The target is a DUF2277 domain-containing protein from Nocardia: MRDNITLLRGLEPAATEQEIYAAALQYVRTVGGVSGLSTATKAAVDKAVTAIAAATTQLLADLPSHPTPSAADSPLRTGSD

The starting binder is a nanobody: EVQLVESGGGVVQPGGSLRLSCVASRIDVSSSVIAWYRQTPGNQRDWLATITSTGYTMYADSVKGRFTVSRDNAKNTVYLQMNSLRPEDTALYYCRDLYRNYWGQGTLVTVSS

A model of the two together, with the target as the first chain:
Amino acid sequence: MRDNITLLRGLEPAATEQEIYAAALQYVRTVGGVSGLSTATKAAVDKAVTAIAAATTQLLADLPSHPTPSAADSPLRTGSD
Amino acid sequence: EVQLVESGGGVVQPGGSLRLSCVASRIDVSSSVIAWYRQTPGNQRDWLATITSTGYTMYADSVKGRFTVSRDNAKNTVYLQMNSLRPEDTALYYCRDLYRNYWGQGTLVTVSS
């Protein structure tokens, strides 16, 4: 299983909205212990993921420019799955 | 077991349109995050579009304005409407449940004159 929680700063091209969303979703699933979604849990999960993705977007915008190893090393961009 | 099945692929001329379907079983698409990807031979799968459990949509820059993802909860189906198709859109198209990391088998789209 691919780990969506990974380095996003400095990617070329820049991290996409989905990459940020996927990391936030994995965090929420892990911390919340949510293995399956129901009608009752999906709203809470979506609210949390939305807030974390927004904070992550802000973080990446606010961090100083940094020459980091490129997207070629990101598990999100180097393989299938 | 969870299964995603794509359909709707085919041969279309440049400038044409197709609608792809991703039918889910054993999961509820209204409680999932479904994404579309495409792949050409020898290349990685490229992300195209995502629809979240509450209906929020995200698009890759390469397809924004041409592709629209949507969902029909009653049919447990996610759609990808593809307009203004170009030869470079030729690929095998997959849907994926991001929450459970399941992939469909793919449906082939060929854009040629």

The site combines a helical surface, including target Glu17, Gln18, Tyr21, Arg29, Lys42 and Asp46, with the loop around Leu37 and residues near both ends of the chain. Numbering is sequential along each chain, not an antibody scheme. Every structure and outcome here is predicted, and no binding was measured.

## Met58Val

Binder Met58, in CDR2, lies against target Glu17 and Tyr21. With valine there, the mutant ranks worse than the starting design, our reference. It has no reliable placement on the target; a short, branched side chain may not reach Tyr21.

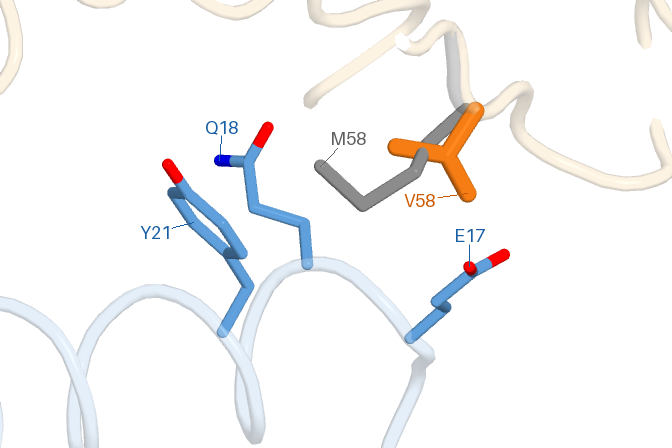
Met58Val overlaid on the reference pose by target Glu17, Gln18 and Tyr21, with the old side chain gray, the new orange and target residues blue. In every panel, a dashed line is a polar contact in that particular model; the description keeps to bonds found in a majority of the models.

## Met58Leu

Leucine takes over the same spot beside target Glu17 and Tyr21. This mutant also ranks worse, and its position is uncertain. Hydrophobicity alone seems insufficient, so methionine's length and flexibility may matter.

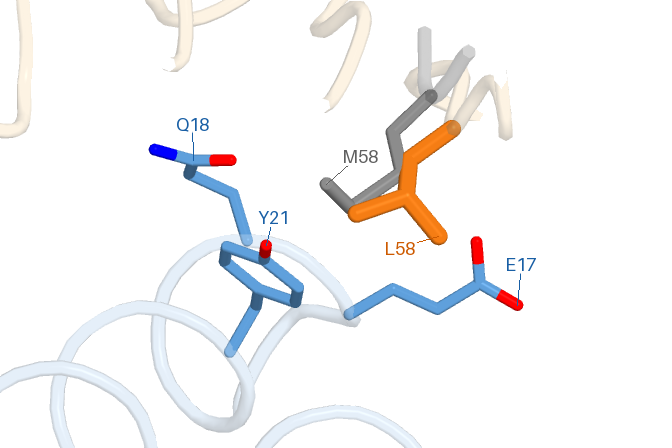
Met58Leu with target Glu17, Gln18 and Tyr21.

## Arg96Lys

Binder Arg96, in CDR3, only grazes target Asp81. Lysine ranks worse, leaving no dependable complex. The charge is conserved, and so faint a contact does not explain the result.

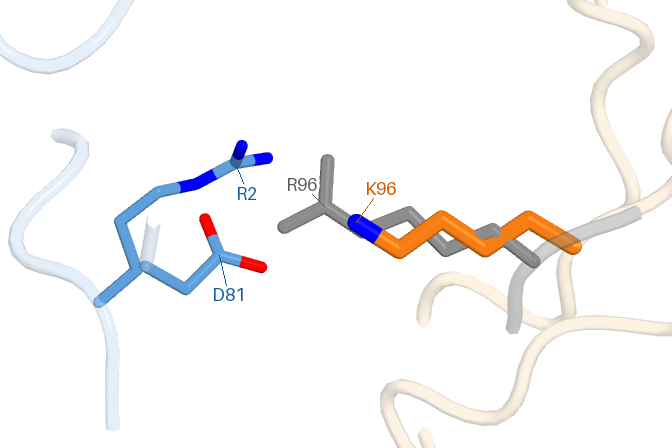
Arg96Lys with target Arg2 and Asp81.

## Thr52Glu + Leu98Thr + Tyr99Ile

Binder Thr52 rests on target Tyr21, and Leu98 brushes Gln18. Tyr99 lies across target Leu25, Arg29 and Ser35 to Leu37, hydrogen-bonding to Arg29 and the Val34 backbone. The triple mutant ranks worse and cannot be placed with confidence. A charge against Tyr21 or the loss of Tyr99's contacts could each be responsible.

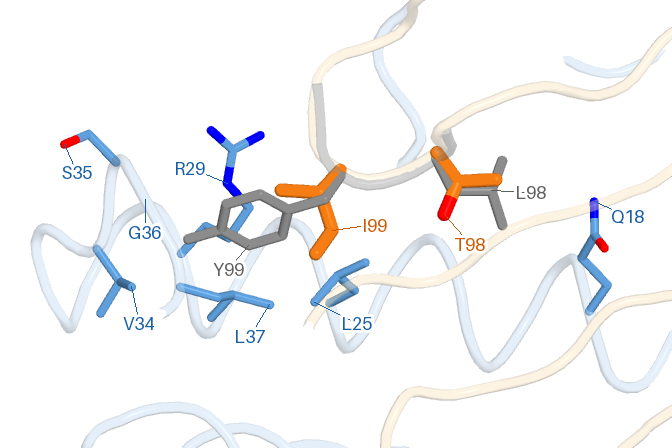
Tyr99Ile and Leu98Thr overlaid on the reference pose, with target Gln18, Leu25, Arg29 and Leu37.

## Tyr99His

Here only binder Tyr99 changes, in its niche among target Leu25, Arg29 and Leu37. Histidine ranks worse, with no settled binding mode. Its more polar ring probably suits those largely nonpolar side-chain surfaces poorly.

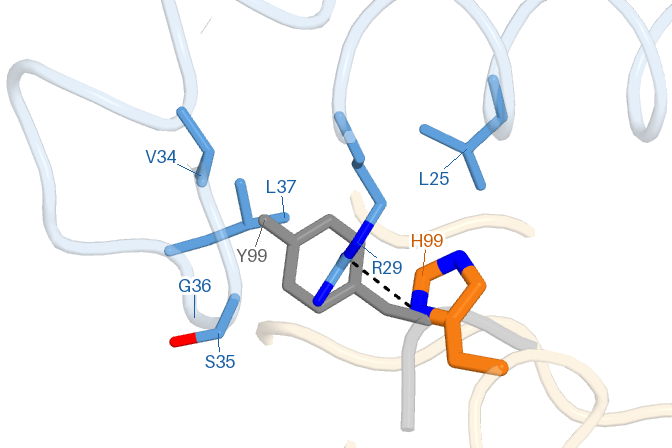
Tyr99His with target Leu25, Arg29 and Val34 to Leu37.

## Ser32Gly + Ala35Gly + Leu98Ala

Binder Ser32 has no lasting target contact, while Ala35 and Leu98 just reach target Gln18. Trimming all three gives a mutant that ranks worse and docks ambiguously. Little direct contact is at stake, so the glycines may instead loosen the nanobody itself.

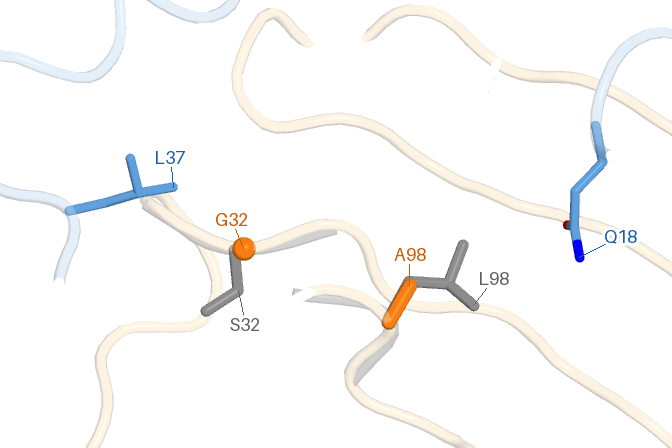
Leu98Ala and Ser32Gly overlaid on the reference pose, with target Gln18 and Leu37.

## Met58Arg

Arginine replaces binder Met58 next to target Glu17 and Tyr21. The mutant ranks worse, without a trustworthy pose. A salt bridge to Glu17 is conceivable, but the position appears to prefer a side chain that is both flexible and uncharged.

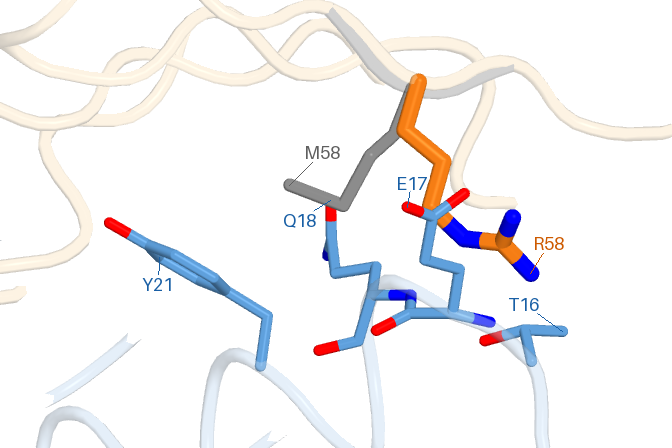
Met58Arg overlaid on the reference pose, with target Thr16, Glu17, Gln18 and Tyr21.

## Arg96His

Binder Arg96, in glancing contact with target Asp81, becomes histidine. This ranks far better and is the new reference.

His96 itself only skims target Leu76, but the interface shifts around it. Binder Arg45 forms a main-chain hydrogen bond with target Arg77, Trp47 meets Glu17, and Thr50 meets Gln18. Binder Tyr37, Gln44 and Tyr56 lose their hydrogen bonds to target Gln18, Thr78 and Glu17, respectively. Since lysine does not help, a compact, mostly neutral residue may be what lets the target's tail settle against the framework.

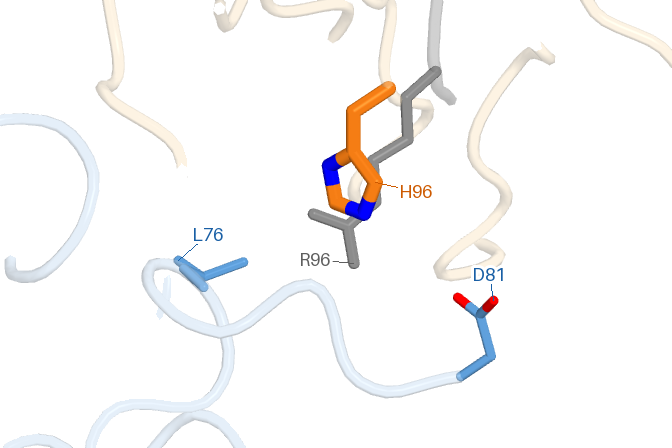
Arg96His with target Leu76 and Asp81.

## Tyr56Asn

Binder Tyr56, in CDR2, now makes only marginal contact with target Glu17. Asparagine ranks better and is carried forward. It hydrogen-bonds to target Asp46, and binder Ser31 gains a bond to the Leu37 backbone. The likely benefit is trading an underused ring for a short donor that reaches a carboxylate.

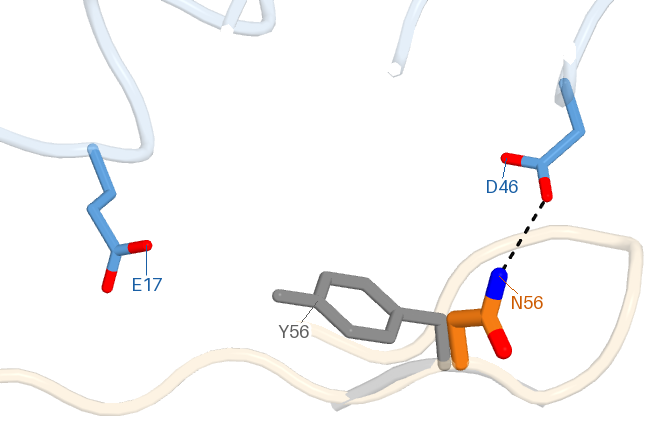
Tyr56Asn with target Glu17 and Asp46.

## Ser31Ile

Binder Ser31, in CDR1, touches target Leu37 and bonds to its backbone. Isoleucine ranks about the same, so serine stays. Ile31 covers Leu37 and Ser38, and the binder's Ser53 backbone bonds to target Lys42, but binder Arg71 comes near that same positive charge. These gains and costs plausibly cancel.

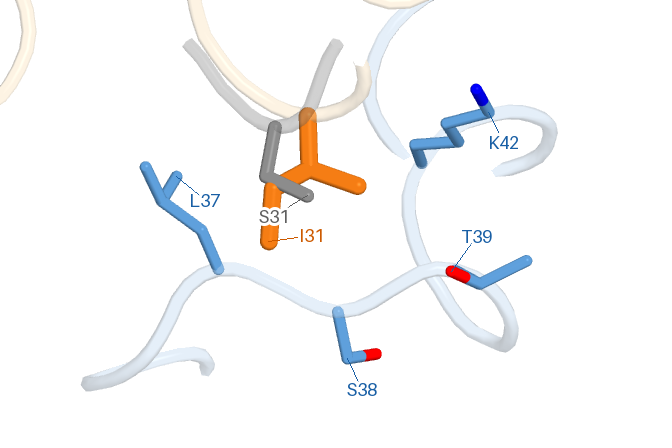
Ser31Ile with target Leu37, Ser38, Thr39 and Lys42.

## Tyr59Ser

Binder Tyr59 sits at the fringe, just within reach of target Glu17. Serine leaves the ranking essentially unchanged and is not kept. The faint contact persists, though binder Ser31 loses its bond to Leu37. The ring evidently contributes little.

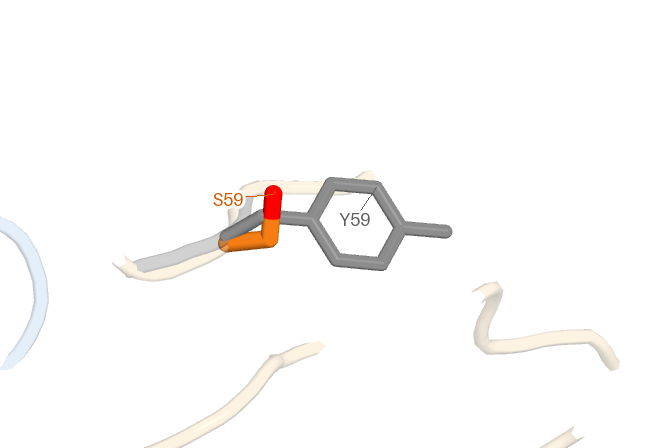
Tyr59Ser, with no target residue near enough to draw.

## Ser53Leu + Met58Leu + Asn101Glu

Binder Ser53 lies against target Lys42 and Met58 against Tyr21, while Asn101 hydrogen-bonds to Arg2 and Asp81. Together these substitutions rank far worse.

Leu53 contacts Leu37 instead of Lys42, Leu58 stays on Tyr21, and Glu101 gives up the hydrogen bonds, hardly reaching Arg2. Binder Ser31 and Tyr99 lose bonds to Leu37 and Arg29, and new contacts elsewhere do not compensate. Bulk at 53 or an acid near Asp81 may hurt, but Met58Leu already ranked worse alone, so the blame cannot be apportioned.

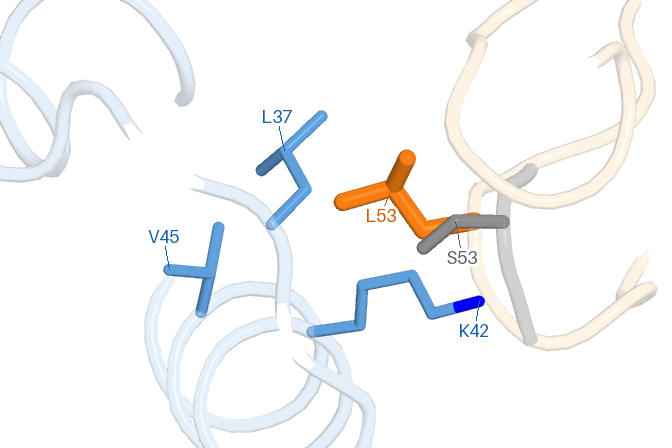
Ser53Leu with target Leu37, Lys42 and Val45.

## Ile34Met + Met58Leu + His96Arg

Binder Ile34 has no steady partner on the target, Met58 contacts Tyr21, and His96 lightly touches Arg2 and Leu76. The combination ranks far worse.

Met34 remains out of contact and Leu58 keeps Tyr21, but Arg96 sits close to the like charge of target Arg2. Binder Tyr37 regains Gln18, while Arg45, Thr50 and Asn101 lose interactions with Arg77, Gln18 and Arg2. Repulsion would fit the poorer showing of both arginine and lysine at 96, although the other substitutions may contribute.

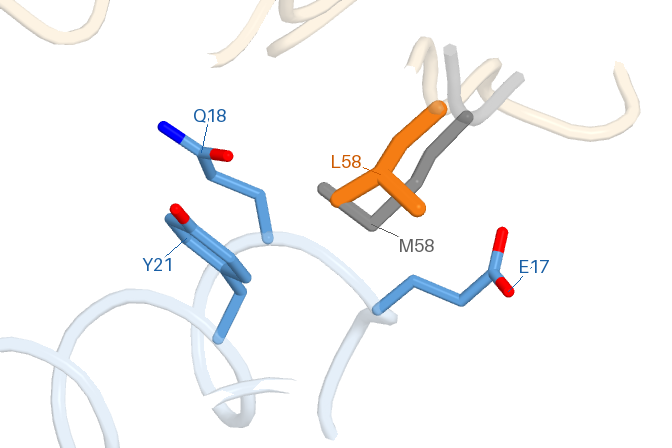
Met58Leu with target Glu17, Gln18 and Tyr21.

## Tyr99Phe

Binder Tyr99 still spans target Leu25, Arg29 and Ser35 to Leu37, now hydrogen-bonding only through its backbone, to Arg29. Phenylalanine ranks level with the reference, which stands. It preserves these contacts, though binder Ser31 and Asn101 lose bonds to Leu37 and Asp81. In this background the hydroxyl looks dispensable.

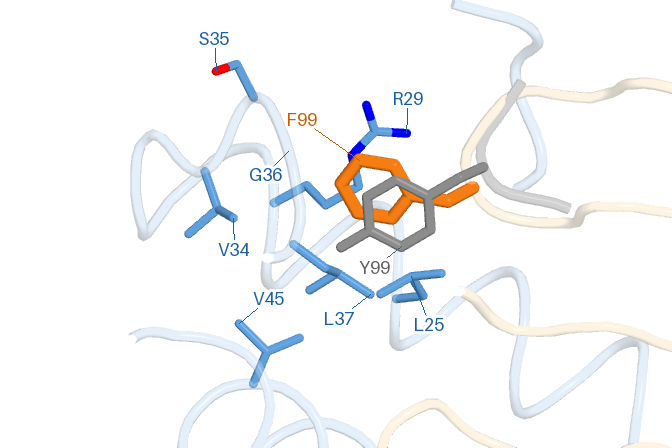
Tyr99Phe with target Leu25, Arg29, Val34 to Leu37 and Val45.

## Ser31Asn + Ser53Ala + Tyr99Leu

Binder Ser31 bonds to the target's Leu37 backbone, Ser53 adjoins Lys42, and Tyr99 occupies the patch from Leu25 and Arg29 to Leu37. The mutant ranks better, and all three substitutions enter the reference.

Asn31 contacts Leu37 and Ser38 and hydrogen-bonds to Lys42, as does the backbone of Ala53. Leu99 keeps only Arg29 and Leu37, without the backbone bond, and binder Asn101 lets go of Asp81. Better coordination of Lys42 may outweigh these losses, but no single substitution can be credited. Position 99 apparently does not require a ring.

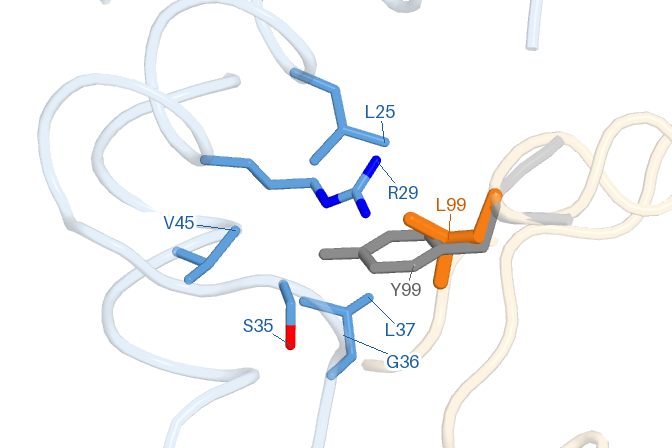
Tyr99Leu with target Leu25, Arg29, Ser35 to Leu37 and Val45.

## Ser30Asp + Thr52Asp + Leu99Gly

The backbone of binder Ser30 bonds to target Lys42, Thr52 leans on Tyr21, and Leu99 contacts Arg29 and Leu37. This mutant ranks far worse, and no convincing complex emerges. Glycine removes the nonpolar side chain at 99 and aspartate puts a charge beside Tyr21; either could be costly, but their effects are not separated.

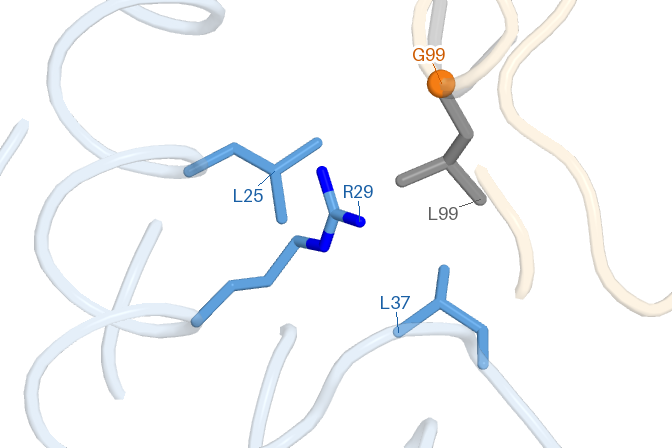
Leu99Gly overlaid on the reference pose, with target Leu25, Arg29 and Leu37.

## What the target wants

The best design carries Ser31Asn + Ser53Ala + Tyr56Asn + Arg96His + Tyr99Leu. It ranks far better than the start, with a confidently predicted interface.

Its sequence is: EVQLVESGGGVVQPGGSLRLSCVASRIDVSNSVIAWYRQTPGNQRDWLATITATGNTMYADSVKGRFTVSRDNAKNTVYLQMNSLRPEDTALYYCHDLLRNYWGQGTLVTVSS

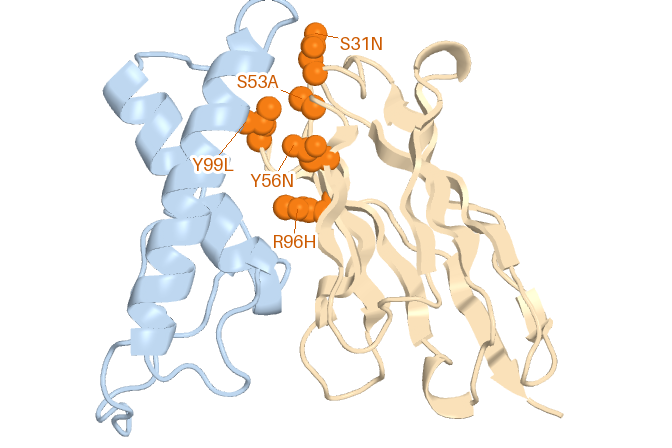
The final complex, target pale blue and binder pale orange, with side chains that differ from the start as orange spheres.

The predictions favor uncharged cover for target Tyr21, supplied by binder Val33, Thr52, Met58 and Leu98, with methionine preferred over every alternative tried at 58. Position 99 suits a sizeable hydrophobic residue against target Arg29 and Leu37. Target Lys42 and Asp46 favor small, neutral hydrogen-bonding partners: binder Asn31 and the backbones of Ser30 and Ala53 for the lysine, Thr54 and Asn56 for the aspartate. The framework also carries the interface, with binder Trp47 on target Thr16 to Gln18, and Tyr37, Gln44, Arg45 and Trp103 holding the tail.

At 96, the predictions favor histidine over a long cation near target Arg2. They argue against histidine at 99 and, less firmly because these appeared only in combinations, against acids at 52 or 101, bulk at 53, and glycine in CDR1 or at 99.